# Substitutions in an antibody Fv against a Spirochaetota carrier domain-containing protein

The target is a carrier domain-containing protein from Spirochaetota, or possibly one domain of it: MNPSEKDIEQFIIIRDIISKVTKINKDEIMINSRLYEELKVDPFYSAEIKLLIEEAFHVAINDIEVMNVANIRDIIEIVNEYLQSPDSDFD

The starting Fv, numbered sequentially along each chain: VH: QVQLVQSGAEVKKPGASVKVSCRASGYTFTDFYISWVRQAPGQGLEWMGWIFISERIPDYSQKLQGRVTMTTDTSTNTVYMELRTLQSDDTAVYYCARDPPESVDPYSELYEDVWGQGTTVTVSS VL: DVVMTQSPLSLPVTLGQPASISCRSSQSRRRSDANADRNWFQQGPGQSPRRLIYKLSNRASGVPDRFSGSGSGTDFTLKISRVEAEDVGVYYCMQVYNLLFTFGGGTKVEIK

Predicted structure:
């Protein structure tokens, strides 16, 4: 049983972005911590966090997909779906 | 020789906590992940969570979130799994397991699953 | 939320004959080819589990070549080309998806 090293690296990047923007201690931010209910992330910061994630991963995330994000695991799934496509080619 | 040695059997009352240790030897402890899996009597395997040791990043099953904590002591190469607020349906054999990282050559002798011997935890009144 | 359904639950087999165990994941995200890692584990009587197959079809170290894995979509299969007495035990499928680990319910293989 081996968790994906890529997904762990993505978690670390996203966690550190959230910590930087919100000033929440990164040791309190877990993969399945609920961003709004548990971590009390102020929705005011959501647009900045989204832009920093988009910049870090070179993706453009749809605002509708962001509405249903509960935790960082949801963000990792969204990012991986954009990075890998059956059509595969923005290049 | 790669080994995971777990602490001994425990008998607990409902509402108590248990802390099971898993001591690793024969490899570089911080290069690997440790998973915890439990098996109730006559039941299948249930994943509890894993911990990435070098960064101390845990992830827990949704069912156990809030009741389980996984920690490490790198001075003794030991992972701990603590399960709180025990109930009778937490009676199980608890296993720790080490998985090789993706960077290890799949044909190397180091590329193998390693499992602890299991720790029986019995929760009864 | 994912359920892994194994079939059959019990598999009596004759020595030297083939055996096949199926697993189905209740949910698939197919926007990417490589989102799920499909595994098979074996647990002999009174023993710790061991991994047989990882990443759908790769045999783990020390696993005999009579074991093979295959599949597509949400369905995947473990095959034993010729069952030996040491193959008795319970077999579990397992999926890793989005850092979540899910075991199937198990298939008990017995010699009849």
């Amino acid at each position: 049983m081996n968790p994906s090293e890529k997904d762990i690296e993505q978690f670390i990047i996203i966690r550190d972005i959230i910590s930087k923007v919100t000033k929440i201690n990164k040791d309190e931010i877990m993969i399945n911590s609920r961003l709004y209910e548990e971590l009390k992330v102020d929705p005011f910061y959501s647009a900045e966090i989204k832009l920093l994630i988009e910049e870090a991963f070179h993706v453009a995330i749809n605002d509708i997909e962001v509405m249903n994000v509960a935790n960082i695991r949801d963000i990792i799934e969204i990012v991986n779906e954009y990075l890998q496509s059956p059509d595969s080619d923005f290049d | 020789q790669v080994q995971l040695v777990q602490s001994g059997a425990e008998v607990k009352k409902p509402g108590a906590s248990v802390k099971v240790s898993c001591r690793a030897s024969g490899y570089t402890f911080t290069d690997f992940y440790i998973s915890w899996v439990r098996q109730a009597p006559g039941q299948g395997l249930e994943w509890m969570g894993w911990i990435f040791i070098s960064e101390r990043i845990p992830d827990y099953s949704q069912k156990l979130q809030g009741r389980v904590t996984m920690t490490t002591d790198t001075s003794t190469n030991t992972v701990y799994m603590e399960l709180r607020t025990l109930q009778s349906d937490d009676t199980a054999v608890y296993y720790c397991a080490r998985d090789p990282p993706e960077s290890v050559d799949p044909y190397s002798e180091l590329y193998e699953d390693v499992w602890g011997q299991g720790t029986t935890v019995t929760v009864s009144s | 939320d994912v359920v892994m359904t194994q079939s059959p639950l019990s598999l009596p087999v004759t020595l030297g004959q083939p055996a096949s165990i199926s697993c189905r994941s209740s949910q698939s995200r197919r926007r990417s080819d490589a989102n799920a890692d499909r595994n098979w584990f074996q647990q002999g009587p009174g023993q710790s589990p061991r991994r047989l197959i990882y990443k759908l079809s790769n045999r783990a170290s020390g696993v005999p070549d009579r074991f093979s894995g295959s599949g597509s979509g949400t369905d995947f299969t473990l095959k034993i080309s010729r069952v030996e007495a040491e193959d008795v035990g319970v077999y579990y499928c397992m999926q890793v998806y989005n850092l979540l680990f899910t075991f199937g319910g198990g298939t008990k293989v017995e010699i009849k």

Nothing here comes from a binding experiment; every structure and effect is predicted.

## Candidate 1: light R29Y and L100W

If light R29Y and L100W were made, binding would probably be severely compromised. In the starting design, our first reference, light Arg29 forms a salt bridge with target Glu77, and light Leu100 rests against target Arg73.

The candidate cannot be placed reliably on the target, so there are no new contacts to inspect. Losing the charge pair or crowding in a bulky tryptophan could each be responsible. The reference stays.

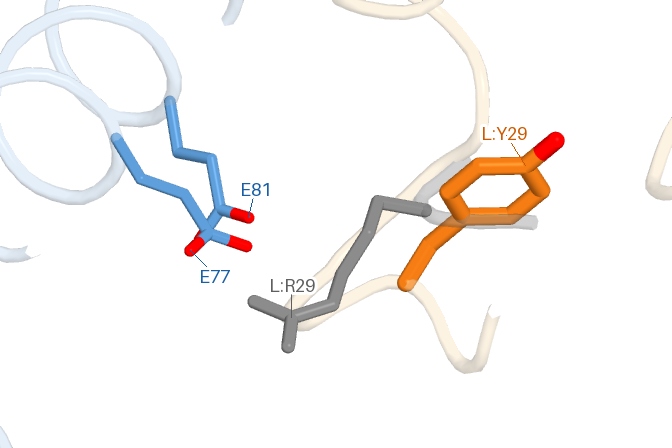
Light R29Y with target Glu77 and Glu81; in the close-ups, old side chains are gray, new ones orange and target residues blue. Dashes in these pictures mark polar contacts in a single prediction; the text goes by what most predictions agree on, which may be fewer bonds.

## Candidate 2: light N35R and L99F

Predicted affinity with light N35R and L99F: an improvement over the reference. In CDR-L1, light Asn35 only grazes target Gln84. The longer arginine hydrogen-bonds to it and packs against both it and target Asn80, while its backbone bonds to that of target Met1.

In CDR-L3, light Phe99 keeps leucine's contacts with target Pro3, Asp7 and Ile31, and trades Ile8 for Ile76. Longer polar reach and a better-filled hydrophobic patch may both help. The pair is carried forward as the new reference.

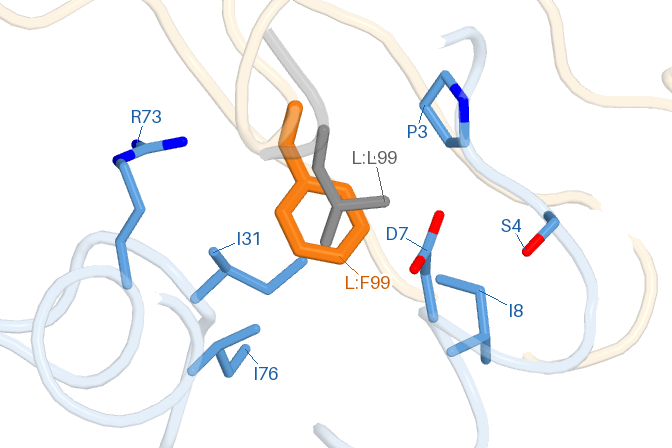
Light L99F with target Pro3, Asp7, Ile8, Ile31 and Ile76.

## Candidate 3: light Y97H and F101L

The bottom line on light Y97H and F101L is that predicted binding is about the same. Light His97 keeps tyrosine's hydrogen bond to target Glu77, though not its packing. Light Leu101 touches target Met1, whereas the phenylalanine touches Pro3.

The heavy chain also gains hydrogen bonds to the backbone of target Met1 and Asn2, so gains and losses may cancel. Neither substitution is kept.

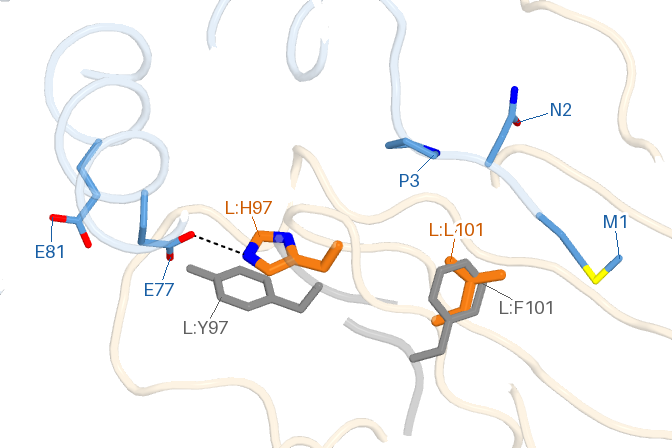
Light Y97H and F101L with target Met1, Asn2, Pro3, Glu77 and Glu81.

## Candidate 4: heavy E55R and light F99I

With heavy E55R and light F99I, the binder is expected to bind far less tightly. In the reference, heavy Glu55 in CDR-H2 lies against target Ile12, and light Phe99 sits in the patch around target Ile31.

No dependable model of the new complex emerges. Either the charge reversal or the loss of the ring could matter, and both substitutions are dropped.

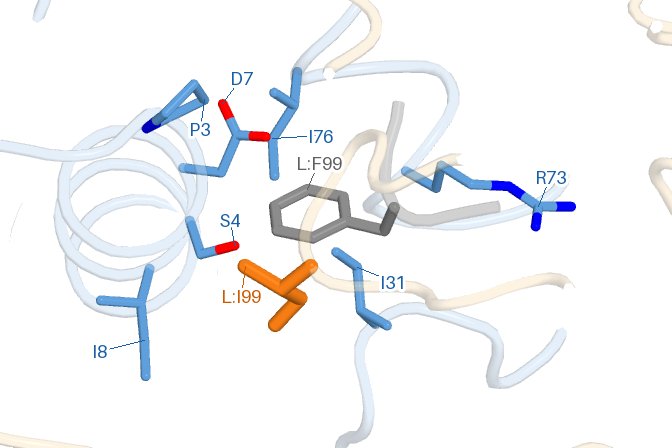
Light F99I with target Pro3, Asp7, Ile8, Ile31 and Ile76.

## Candidate 5: heavy P58E and light F99I

If heavy P58E and light F99I were made, binding would probably be much as before. Heavy Glu58 touches target Met30, as the proline does. Light Ile99 retains target Pro3, Asp7 and Ile31, loses Ile76 and adds a hydrogen bond from its backbone to target Arg73.

Isoleucine is tolerable in this company, which points suspicion at heavy E55R in the previous candidate without proving the case. The reference is unchanged.

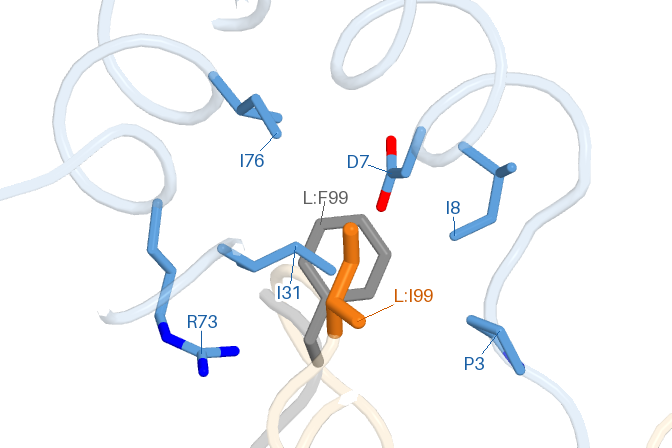
Light F99I with target Pro3, Asp7, Ile31, Arg73 and Ile76.

## Candidate 6: heavy Y33F and E55K, light N98T

Predicted affinity with heavy Y33F, heavy E55K and light N98T: a steep decline from the reference. Heavy Phe33 keeps target Pro3 and adds Ile8, but heavy Lys55 hardly reaches target Ile12. Light Thr98 packs against target Arg73, Ile76 and Glu77, yet lacks asparagine's hydrogen bond to the Arg73 backbone. Next door, light Tyr97 loses its bond to target Glu77.

Extra packing may be poor compensation for those hydrogen bonds, and a positive charge at heavy 55 is again a suspect. None of the three is kept.

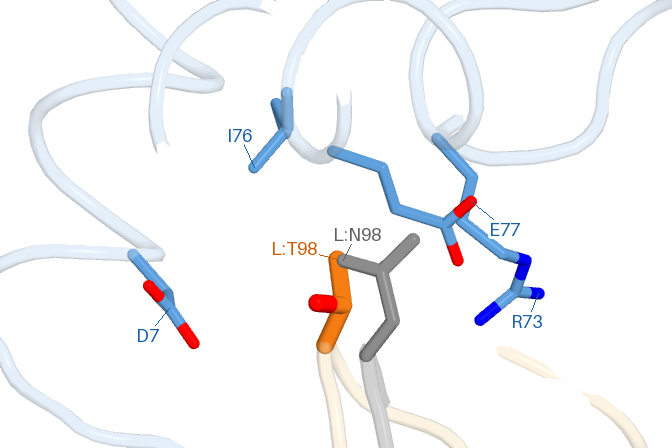
Light N98T with target Asp7, Arg73, Ile76 and Glu77.

## Candidate 7: light R35G and D37T

The bottom line on light R35G and D37T is poorer predicted binding. Glycine gives up the arginine's hold on target Asn80 and Gln84, and light Thr37 loses aspartate's contact with target Met1.

Neither new residue engages the target consistently, suggesting that this stretch of CDR-L1 needs side chains with enough reach. The reference stands.

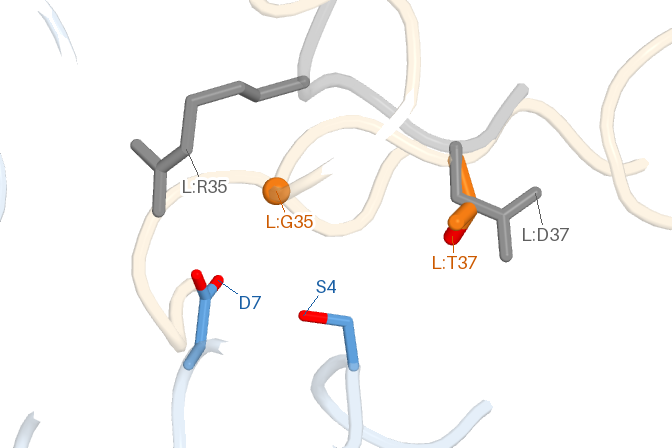
Light R35G and D37T with target Ser4 and Asp7, the old binder laid onto the new pose.

## Candidate 8: heavy E102Y and light N98H

With heavy E102Y and light N98H, the binder is expected to bind much less tightly. In CDR-H3, heavy Glu102 only brushes target Asn2, while tyrosine settles against Glu5. Light His98 hydrogen-bonds to target Asp7 and touches Ile76, Glu77 and Asn80, but abandons Arg73.

The bond from light Tyr97 to target Glu77 disappears again. The new contacts plausibly come at the expense of CDR-L3's existing fit, and the pair is discarded.

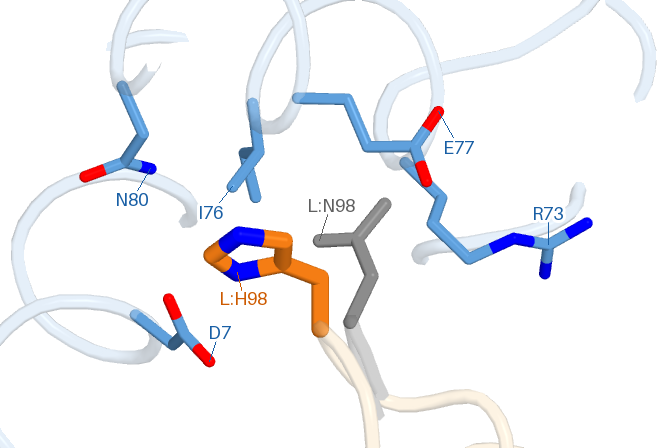
Light N98H with target Asp7, Arg73, Ile76, Glu77 and Asn80.

## Candidate 9: heavy P58L and E102D

If heavy P58L and E102D were made, binding would probably improve. Heavy Leu58 keeps proline's contact with target Met30, a natural partner for a hydrophobic side chain. Heavy Asp102 lies against target Glu5, bringing like charges together, so the direct contacts do not readily explain the gain.

Changes at the target's N-terminus might: heavy Ser35 now hydrogen-bonds to the backbone of target Met1, heavy Val37 packs against that residue, and heavy Tyr33 reaches target Asn2. Some packing on target Ile8 and Ile31 is lost. Both substitutions enter the reference.

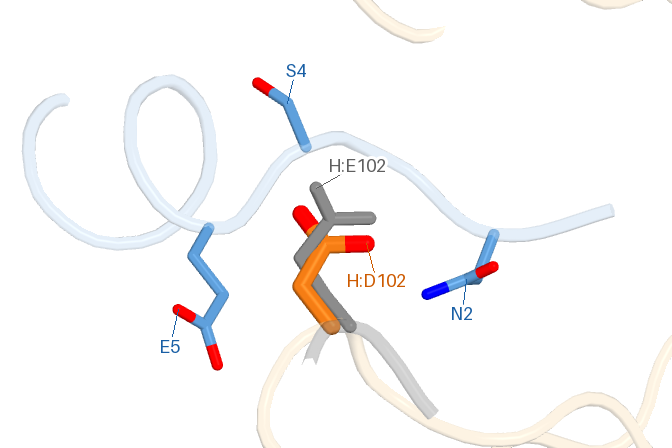
Heavy E102D with target Asn2, Ser4 and Glu5, the old binder laid onto the new pose.

## Candidate 10: heavy Y33K and light N98Q

Predicted affinity with heavy Y33K and light N98Q: far below the reference. The ring of heavy Tyr33 in CDR-H1 covers target Asn2 and Pro3, whereas lysine merely skims Ser4 and Ile8. Light Gln98, a carbon longer than asparagine, keeps its own backbone bond to target Arg73 but loses the bonds to the Arg73 backbone and Glu77.

The binder shifts, and heavy-chain hydrogen bonds to target Met1 vanish. Either substitution could be unseating it, and neither is retained.

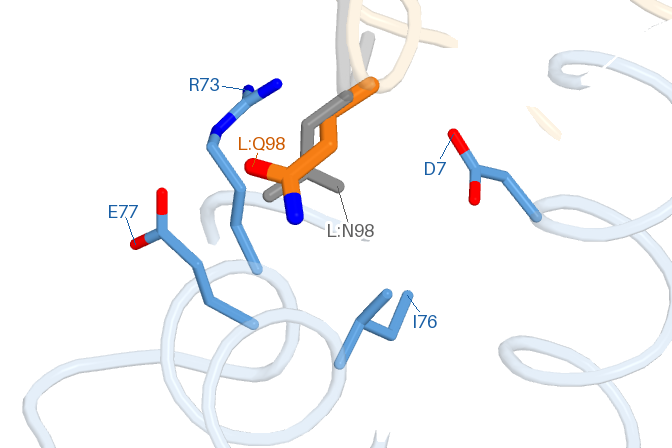
Light N98Q with target Asp7, Arg73, Ile76 and Glu77.

## Candidate 11: heavy Y33F and light F99Y

The bottom line on heavy Y33F and light F99Y is much poorer predicted binding. One substitution removes a hydroxyl from the ring beside target Asn2 and Pro3. The other adds one to the ring lying among target Pro3, Asp7, Ile8, Ile31 and Ile76.

Burying a hydroxyl in that largely nonpolar patch could be costly, but the candidate has no trustworthy bound structure to check this against. The reference holds.

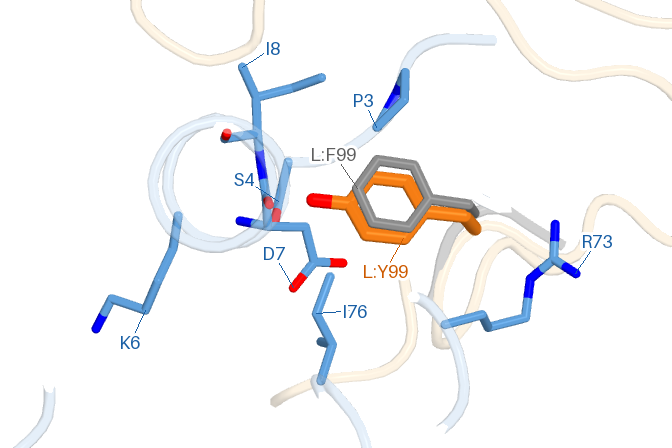
Light F99Y laid onto the earlier design's pose, with target Pro3, Asp7, Ile8 and Ile76.

## Candidate 12: heavy S35Y and light Y97G

With heavy S35Y and light Y97G, the binder is expected to bind less tightly. Heavy Tyr35 still touches target Met1 but lacks serine's hydrogen bond, and heavy Val37 and Trp115 lose contact with that methionine. The ring may crowd its pocket.

Light Gly97 gives up tyrosine's packing and hydrogen bond with target Glu77, leaving only a faint touch on Asp7. Both substitutions are set aside.

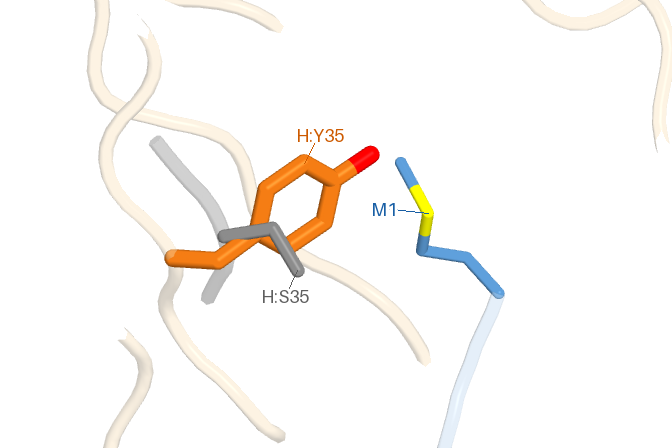
Heavy S35Y with target Met1.

## Candidate 13: light N98K and F101Y

If light N98K and F101Y were made, binding would probably suffer badly. Light Lys98 lies against target Glu77 but loses asparagine's hydrogen bonds to it and to the Arg73 backbone. Light Tyr101 gains a bond to the backbone of target Asn2 while giving up phenylalanine's contact with Met1.

Heavy Ser35 and Asp99 also lose their bonds to target Met1, so the cost may arise at either site. The reference is retained.

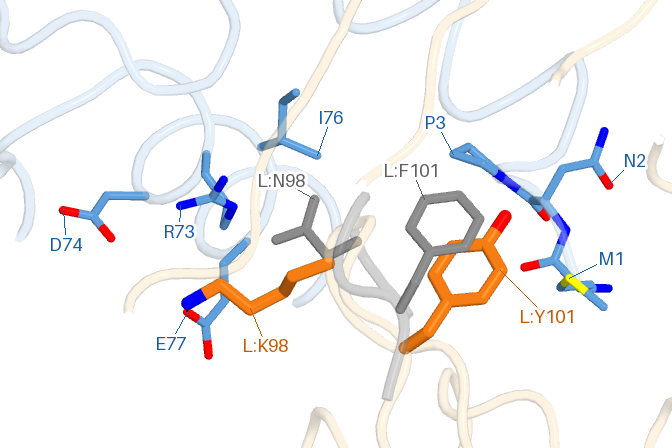
Light N98K and F101Y with target Met1, Asn2, Pro3, Arg73 and Glu77.

## Candidate 14: heavy S35F and D102N, light R35K

Predicted affinity with heavy S35F, heavy D102N and light R35K: a decline from the reference. Heavy Phe35 touches target Met1 without serine's hydrogen bond. Heavy Asn102 stays against target Glu5 and removes the like-charge pairing.

In the current reference, light Arg35 forms salt bridges with target Asp7 and Glu77, whereas lysine only grazes Asn80 and Gln84. Positive charge alone may not replace arginine's broad guanidinium group. Nothing is carried forward.

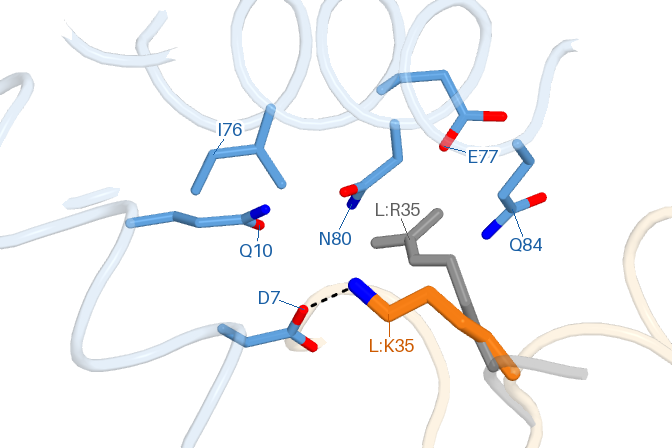
Light R35K with target Asp7, Glu77, Asn80 and Gln84.

## Candidate 15: heavy D102E, light R31H and L100Q

The bottom line on heavy D102E with light R31H and L100Q is improved predicted binding. Heavy 102 returns to glutamate, still close to the negative charge of target Glu5. Light His31 packs against target Glu81 in place of arginine's salt bridge. Light Gln100 touches target Arg73 as leucine does, and its polar tip may better suit that charged neighbor.

Elsewhere, heavy Ile57 gains contact with target Ile8, while heavy Ser35 loses its bond to target Met1. The contacts offer no clear explanation for the gain. All three substitutions pass into the reference.

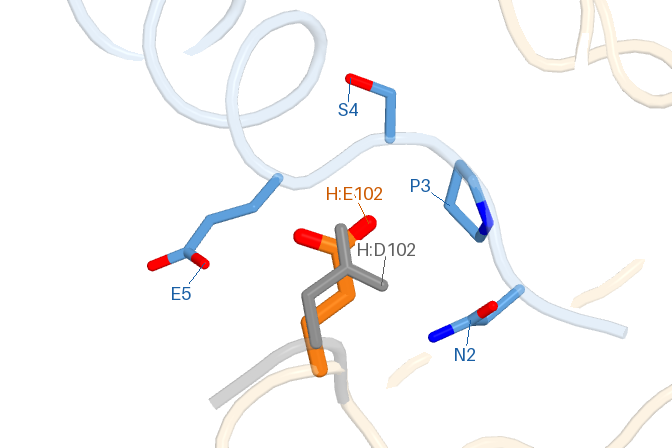
Heavy D102E with target Asn2, Pro3, Ser4 and Glu5.

## Candidate 16: heavy D59S and P100R, light R30L

With heavy D59S, heavy P100R and light R30L, the binder is expected to bind far less tightly. Heavy Ser59 stays against target Ile31 and hydrogen-bonds to Asn32, but aspartate's salt bridge to target Arg73 is gone. Heavy Arg100 preserves proline's backbone bond to target Asn2, and light Leu30 loses only a marginal contact with target Ser85.

The missing salt bridge is a plausible cause, though other heavy-chain contacts with target Pro3, Ile8 and Ile31 also go. The reference stays.

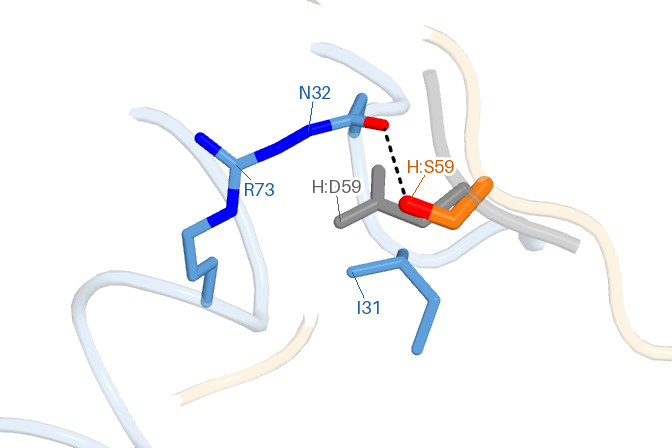
Heavy D59S with target Ile31, Asn32 and Arg73.

## The final design: heavy P58L with light R31H, N35R, L99F and L100Q

Candidate 15 is the best overall. It is predicted to bind far better than the starting design, and its interface is modelled with confidence.

Its sequence: VH: QVQLVQSGAEVKKPGASVKVSCRASGYTFTDFYISWVRQAPGQGLEWMGWIFISERILDYSQKLQGRVTMTTDTSTNTVYMELRTLQSDDTAVYYCARDPPESVDPYSELYEDVWGQGTTVTVSS VL: DVVMTQSPLSLPVTLGQPASISCRSSQSRRHSDARADRNWFQQGPGQSPRRLIYKLSNRASGVPDRFSGSGSGTDFTLKISRVEAEDVGVYYCMQVYNFQFTFGGGTKVEIK

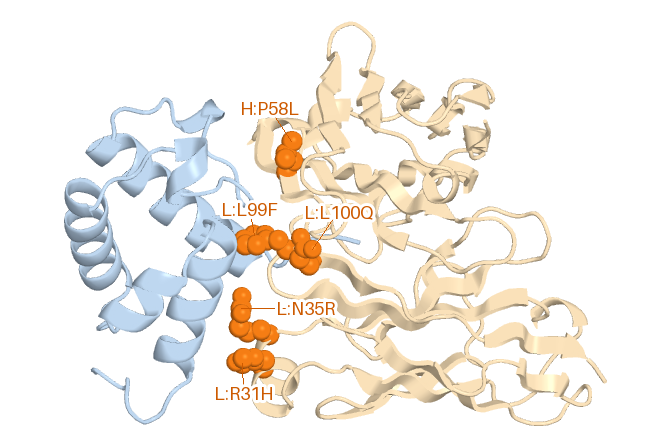
The whole final complex, with the target pale blue, the binder pale orange and side chains that differ from the start as orange spheres.

## What this target wants from a binder

Because substitutions always come in groups here, the preferences of single positions are inferences.

The predictions favor a mostly hydrophobic pocket for target Met1, lined by heavy Val37 and Trp115 and light Phe41, Met94, Phe101 and Phe103. Heavy Asp99 bonds to the methionine's backbone, and a small serine suits heavy 35. The rings of heavy Tyr33 and Trp50 cover target Pro3. Light Phe99 and heavy Ile57 and Leu58 supply nonpolar packing across target Ile8, Phe11, Ile12, Met30, Ile31 and Ile76.

On the polar side, they favor an acid at heavy 59 for target Arg73, asparagine at light 98 for the Arg73 backbone, a hydrogen-bonding ring at light 97 for target Glu77, and arginine at light 35 for target Asp7 and Glu77.

Predicted binding falls in every candidate that replaces light Asn98, light Arg35 or heavy Tyr33, puts a positive charge at heavy 55, or brings an aromatic ring to heavy 35. Added hydroxyls at light 99 and 101 and tryptophan at light 100 also look risky. Around light 98 especially, the predictions favor a short, hydrogen-bonding side chain over one that simply touches more of the target.